The starting design was a helical minibinder of 69 residues, set against a CBS domain-containing protein from Pseudomonadota, or possibly one domain of it.

Target sequence: MPSRPIHQILADRPFVCVPADMPVSAVTRLMNAQERSAALIVEHGVLTGIFTERDATFRVLAAGLDPETTTVGAVMTHNPQTLTEDRPFGHALHLMYENGVRHVPVVDASKRPLGVVTARDALALDALDFGAELVRREEITVIL

Starting binder sequence: MTQKEFVERHERAVERLKKIGVLSEEMDFLLIRLAYIYWYLEQGVDDIDVDKYEEVFERLEELIKEKEQ

A model of the two together, with the target as the first chain:
């Protein structure tokens, strides 16, 4: 179903959270160690920003900034648009398309971070096609 | 192409993409564009001019082929 909720995509997978005063070098080391292309910036338990590997390349390295002394808060995208985990994944695709981004933070009602959905998660929709074909047939019957 | 052909072509591209370990930034944005239209078609939206995405498919398929060999 094209309306699969975001929580099924996230499936409690790990994600990187860091404070805004962490140096970019330390943030990118965590991203690499956890094999994540983005870090969420969290202050007092609330999402305040997002920082991606693209940001590390263009906002830090290409800009001639020192990753050891530049904080992630200085170069992050502030207050990114977010979704809640009960929304359909198609809403994340909409935001990615409209904003030209590959990452959408997911938060709860209190803006606590729950994860990040990405363009690559569109592949997971088709990864479930064999099992999802059976579920779609059953869901269509029930819904209709 | 028809909307049905769009859906089938998209699904074939995704199956190939799953076998590729690392996707380029360009592949990601092409996937986003196509997946967004796929999502609308699966909802029954029937007024999308899918022909305008022919070049998007061609570019994505070209990049897939390069990554496959």

All structures and changes in binding described here were predicted by computation, and none was observed in an experiment.

The binder rested mainly on its second helix. Near the start of that helix, E25 and D28 formed salt bridges with target arginines, E25 with R54 and R102 and D28 with R102. Binder F29 lay against the target loop from G100 to R102. Further along, binder L31, I32, A35 and Y36 covered a largely nonpolar surface that included target L93, M96, Y97, A119 and A122, while binder W39 reached target P2 and G90. From the first helix, V14, L17 and K18 gathered around target L123.

Each variant was made from the best design so far, called the baseline, and compared with it. All substitutions were in the binder.

## Variant 1: G21→P

G21, in the loop between the first two helices, only grazed target R120. With proline in its place, computed binding rose sharply, and the variant became the baseline.

Proline itself made little contact, but the backbone of binder I20 gained a hydrogen bond to target R120, while binder L23 lost its contact with that arginine. Glycine allows many backbone shapes and proline few, so the substitution probably held the loop in a shape suited to the new bond.

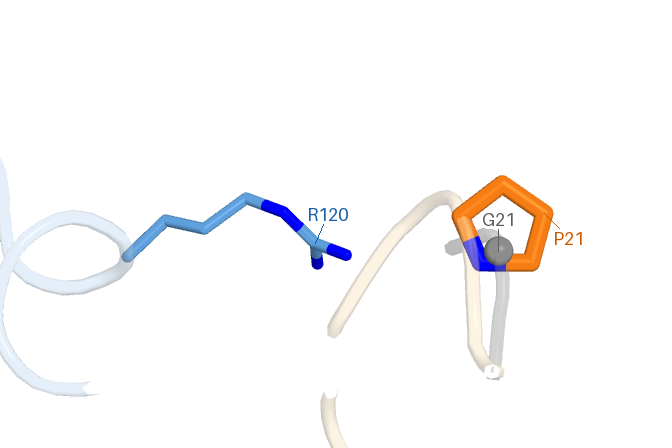
G21→P beside target R120, with the old residue in gray, the new one in orange and the target in blue. Here and below, any dashes link polar atoms that lie close in one sampled model; the discussion ignores those that don't recur across predictions.

## Variant 2: A35→L

Leucine replaced A35, a small residue in the middle of helix 2 that rested on target L93. Computed binding went down, so alanine stayed.

L35 touched target A119 and A122 as well as L93, and binder L23 and L31 also gained contacts. More contact did not mean a better fit. The larger side chain may have crowded a spot where the helix lay close to the target.

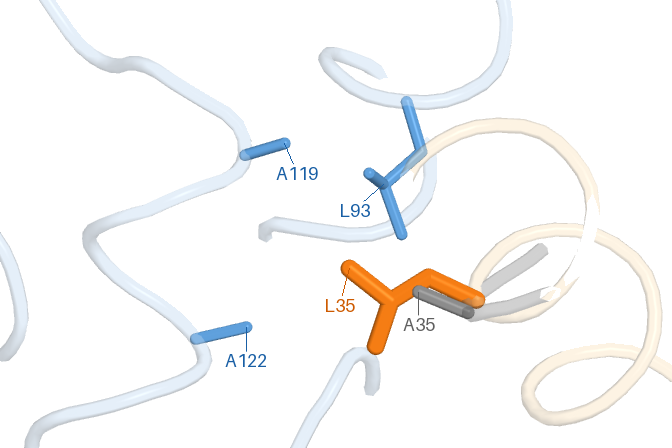
A35→L with target L93, A119 and A122.

## Variant 3: E25→D

E25, early in helix 2, formed a salt bridge with target R54 and leaned on R102. Shortening it to aspartate sent computed binding steeply down, and the substitution was dropped.

D25 formed salt bridges with both arginines, so the contacts did not explain the loss. Aspartate favors helices less than glutamate does, and it may have strained this end of helix 2.

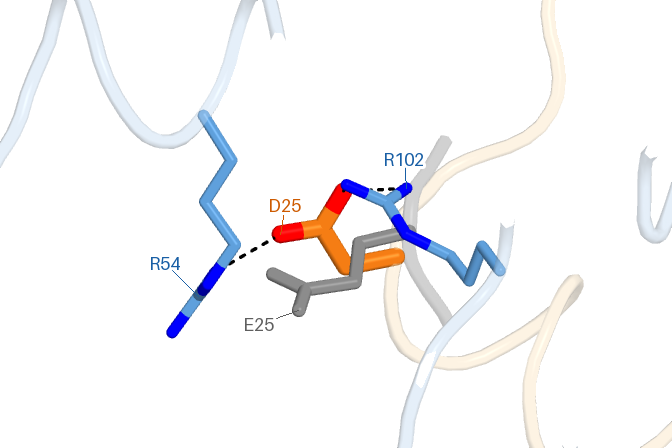
E25→D with target R54 and R102.

## Variant 4: F29→L

The ring of F29, on helix 2, lay across target G100, V101 and R102. Exchanging it for leucine brought a large fall in computed binding, and the baseline was unchanged.

Leucine reached only target G100. The binder also shifted, with its E25 now packing against target R54 and its W39 leaving target H91. A broad, flat ring seemed to cover this loop in a way that a branched side chain could not, although both are hydrophobic.

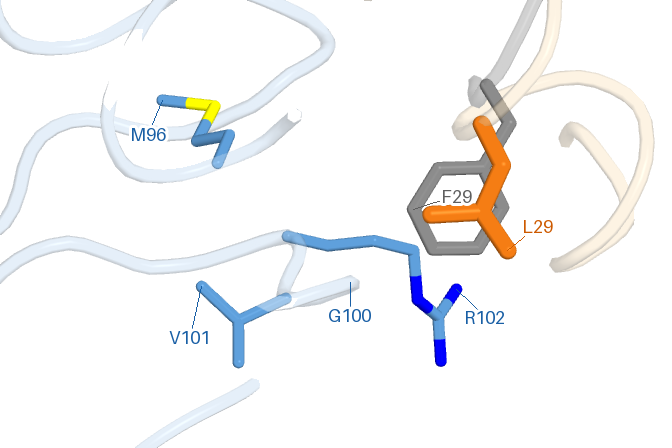
F29→L with target M96, G100, V101 and R102.

## Variant 5: E11→M and K18→R

Both substitutions were on helix 1, where E11 touched target A127 and K18 touched target L123. Computed binding went up, and the pair was carried forward.

M11 and R18 kept those contacts, and R18 added hydrogen bonds to the backbone of target L123 and A124. Arginine's several donor groups suit the exposed carbonyls of a loop, and methionine offers an alanine a less polar neighbor. Either could have helped, as neither was tried alone.

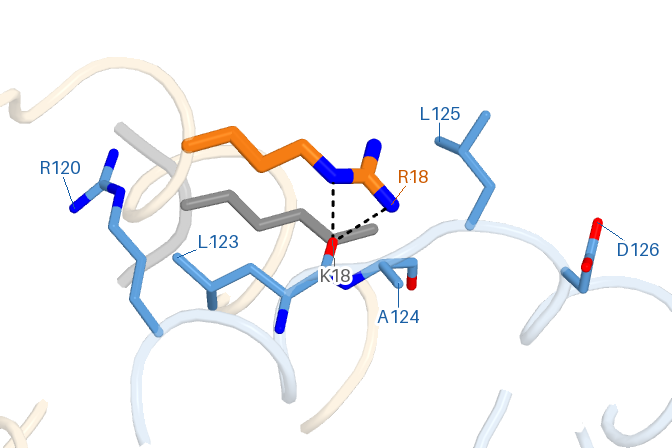
K18→R with target R120 and the stretch from L123 to D126.

## Variant 6: Y40→L

Y40 on helix 2 had no lasting contact with the target. Leucine here raised computed binding and joined the baseline.

L40 had no lasting contact either, but binder Q43 gained a hydrogen bond to target S3. The benefit was presumably indirect, perhaps through a change in how the end of the helix packed within the binder.

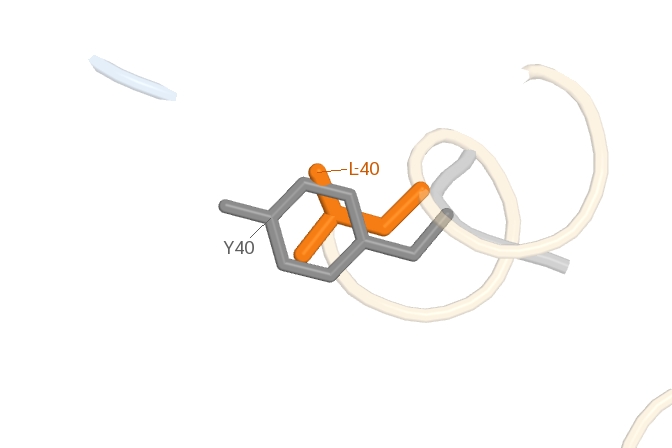
Y40→L, with no target residue near enough to be shown.

## Variant 7: E25→A and F29→L

This variant combined leucine at position 29 with alanine at position 25. E25 had paired with target R54 and touched R102, and F29 had covered target G100 to R102. Computed binding fell, and neither substitution was kept.

A25 only brushed target R102, and L29 made faint contact with target G100 and R102. Given variant 4, loss of the ring was the likelier cause, though this pair alone could not separate the two effects.

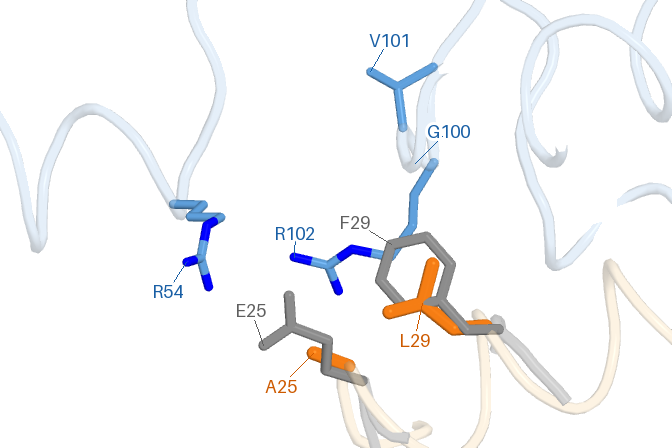
E25→A and F29→L with target R54, G100, V101 and R102.

## Variant 8: I20→N

The loop residue I20, whose backbone hydrogen-bonded to target R120, was changed to asparagine. The result was a steep drop in computed binding, so isoleucine remained.

N20 made no stable contact with the target. Target R120 instead engaged binder L23 and formed a salt bridge with binder D28, which evidently did not compensate. Although the lost bond belonged to the backbone, the hydrophobic side chain may have been what held that backbone in place.

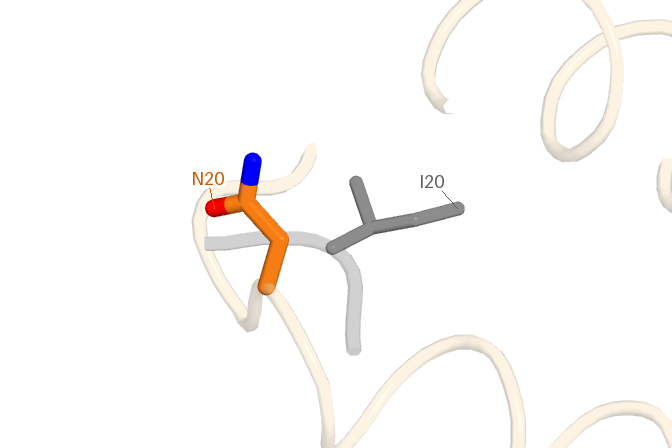
I20→N, with no target residue within drawing distance.

## Variant 9: D28→Q, R33→V and Y36→I

Three residues of helix 2 changed together. D28 had formed a salt bridge with target R102 and touched A119, and R33 had rested on target Y97. Y36 had lain against target L93, H94 and Y97, with a hydrogen bond to H94. Computed binding went far down, and the variant was set aside.

The binder could not be placed on the target with confidence, so no new contacts could be read. Losing both a charge pair and an aromatic hydrogen-bonding group was a plausible cause, but no single substitution could be blamed.

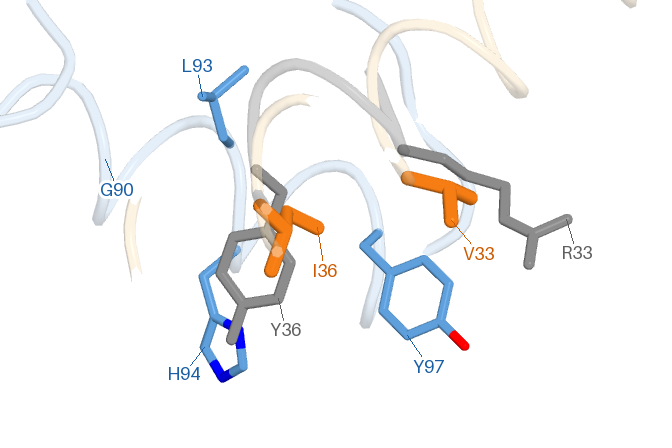
Y36→I and R33→V with target G90, L93, H94 and Y97.

## Variant 10: F29→D

Aspartate put a negative charge where F29 had spanned target G100, V101 and R102. This lowered computed binding, and the baseline kept its phenylalanine.

D29 formed a salt bridge with target R102, but binder D28 lost its own. The variant thus appeared to trade one charge pair for another while giving up the ring's packing.

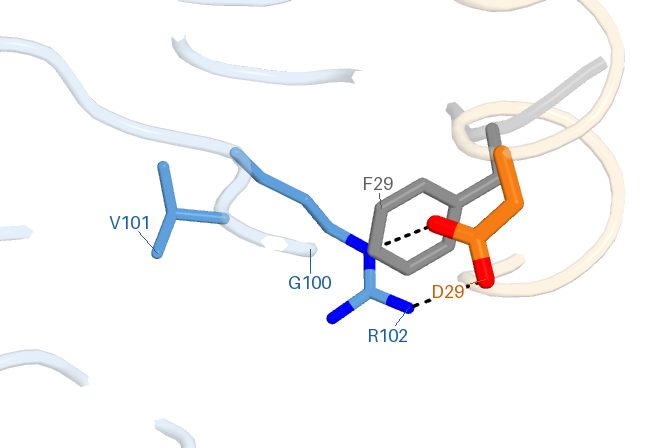
F29→D with target G100, V101 and R102.

## Variant 11: E42→V

Late in helix 2, E42 hydrogen-bonded to target S3 and touched F130. Valine left computed binding about where it was and was not adopted.

V42 kept the contact with target F130 but not the hydrogen bond. Binder Y36 also lost its bond to target H94, and binder Y38 and W39 came away from target P2. These interactions may have contributed little, or their loss was offset in a way the contacts did not show.

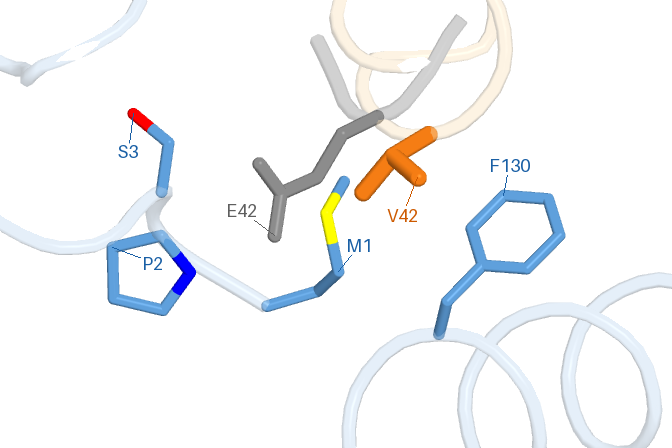
E42→V with target M1, P2, S3 and F130.

## Variant 12: E25→A

Alanine was now tried on its own in place of E25, which paired with target R54 and lay against R102. Computed binding hardly moved, and the baseline stood.

A25 had no salt bridge and only skimmed target R102. The bridge therefore seemed dispensable, as charge pairs exposed to water often are. This suggested that the loss in variant 3 came from aspartate itself, and that in variant 7 mainly from F29→L.

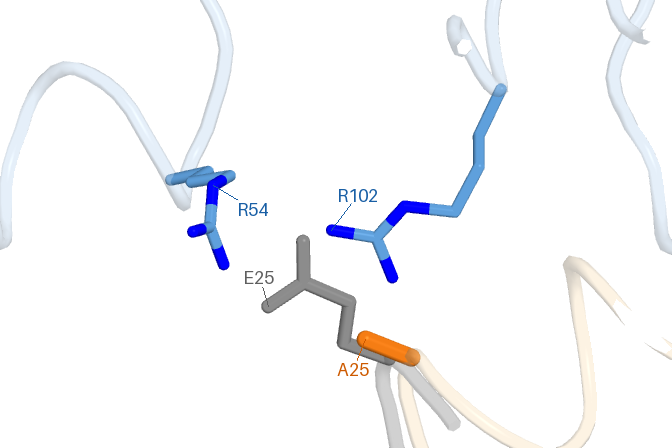
E25→A with target R54 and R102.

## Variant 13: K4→A, R33→E and V50→L

Each helix received one substitution. K4 had touched target V135 and formed a salt bridge with E138, R33 had rested on target Y97, and V50 had made no persistent contact with the target. Together they moved computed binding up, and all three entered the baseline.

A4 was left with only glancing contacts, while its neighbor Q3 settled against target L134. E33 still touched target Y97, and L50 stayed clear of the interface. Better helix stability, or less positive charge near an arginine-rich site, might have helped, but the gain could not be assigned to one substitution.

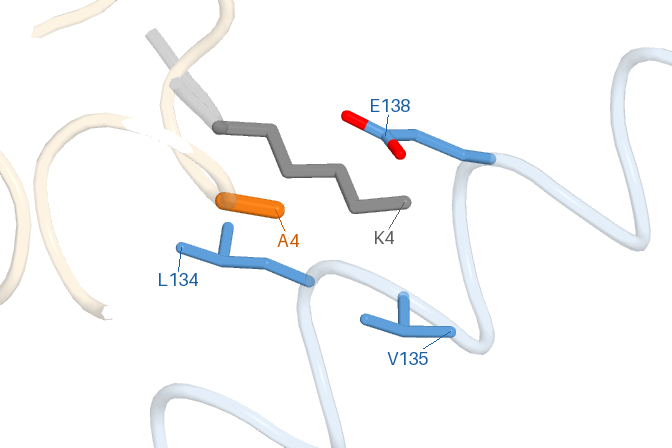
K4→A with target L134, V135 and E138.

## Variant 14: A35→V

A35, still resting on target L93, was enlarged to valine. Computed binding dropped sharply, and alanine was retained.

V35 touched target A122 in addition to L93. As with leucine, added contact came with a poorer result, which pointed to limited room. Valine branches right next to the backbone and is less at home in a helix, which may have added to the cost.

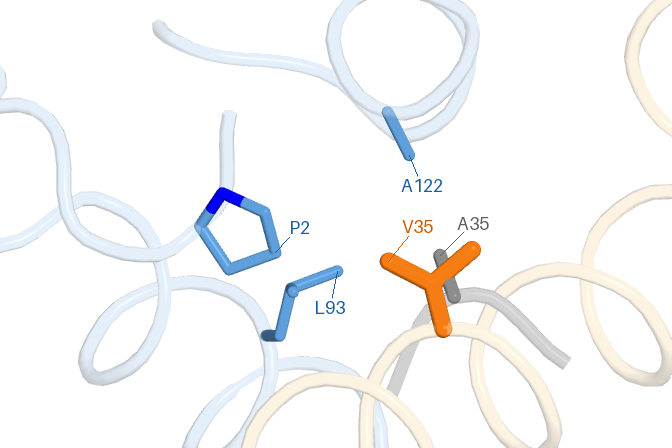
A35→V with target P2, L93 and A122.

## Variant 15: Q3→K

Lysine replaced Q3, which lay against target L134 at the start of helix 1. Computed binding was essentially unchanged, and glutamine stayed.

K3 scarcely reached target L134, and binder M11 lost its contact with target L125. These contacts toward the edge of the interface probably carried little weight.

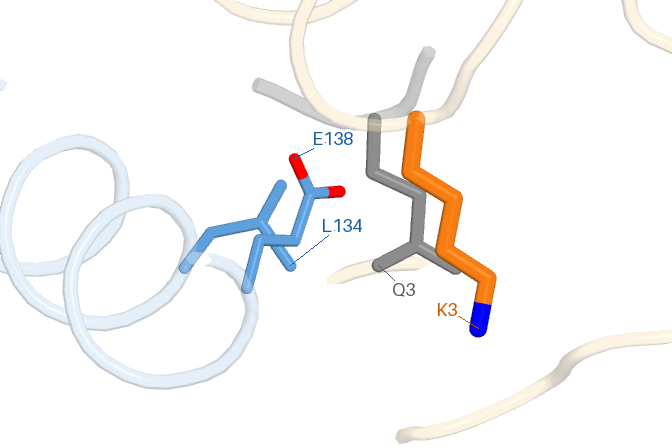
Q3→K with target L134 and E138.

## Variant 16: E25→D, F29→L and E42→I

These substitutions spanned helix 2. E25 had engaged target R54 and R102, F29 had covered target G100 to R102, and E42 had met target S3 and F130. Computed binding went down by a wide margin, and the variant was discarded.

D25 kept the salt bridge with target R54, but L29 retained only a slight touch on target R102, and I42 moved to target R137. Binder Q3, D28 and Y38 lost packing, while M11 gained contact with target F130. E25→D and F29→L had each been very costly alone and could account for the fall, leaving the effect of E42→I unknown.

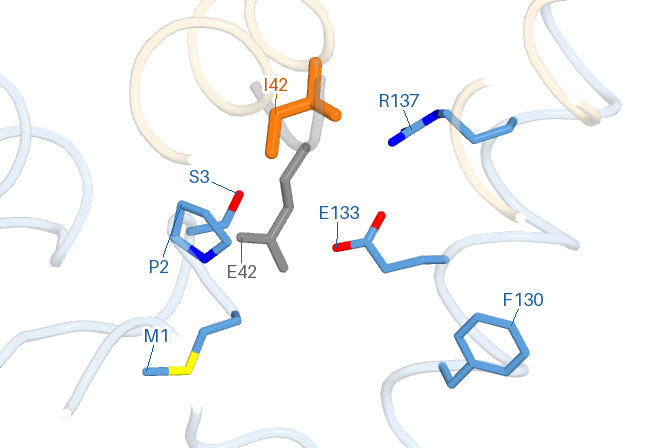
E42→I with target M1, P2, S3, F130, E133 and R137.

## The resulting design and what the target favored

The best design was variant 13, which carried K4→A, E11→M, K18→R, G21→P, R33→E, Y40→L and V50→L. Its computed binding was far above that of the starting design, and its interface was predicted with confidence.

Final binder sequence: MTQAEFVERHMRAVERLRKIPVLSEEMDFLLIELAYIYWLLEQGVDDIDLDKYEEVFERLEELIKEKEQ

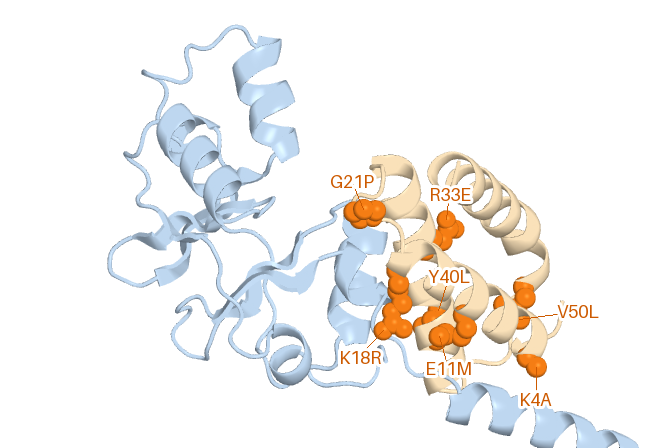
The final complex, with the target in pale blue, the binder in pale orange and the side chains that differ from the start as orange spheres.

The predictions favored a closely fitting second helix, with a flat aromatic ring at binder position 29 over target G100 to R102 and a small alanine at position 35 against target L93. The binder's hydrophobic L31 and I32, aromatic Y36 and W39 and acidic D28 completed this face, though none was tested alone. In the binder loop, isoleucine at 20 and proline at 21 were preferred, and both ended with backbone hydrogen bonds to target R120. On helix 1, nonpolar V14 and L17 met target L123, and M11 and R18 were favored as a pair. Leucine was preferred to tyrosine at binder position 40, away from direct contact.

Binder positions 3 and 42 each tolerated a different side chain, and position 25 accepted glutamate or alanine. The predictions argued against aspartate at 25, leucine or aspartate at 29, larger side chains at 35 and asparagine at 20, even where these brought new contacts or salt bridges.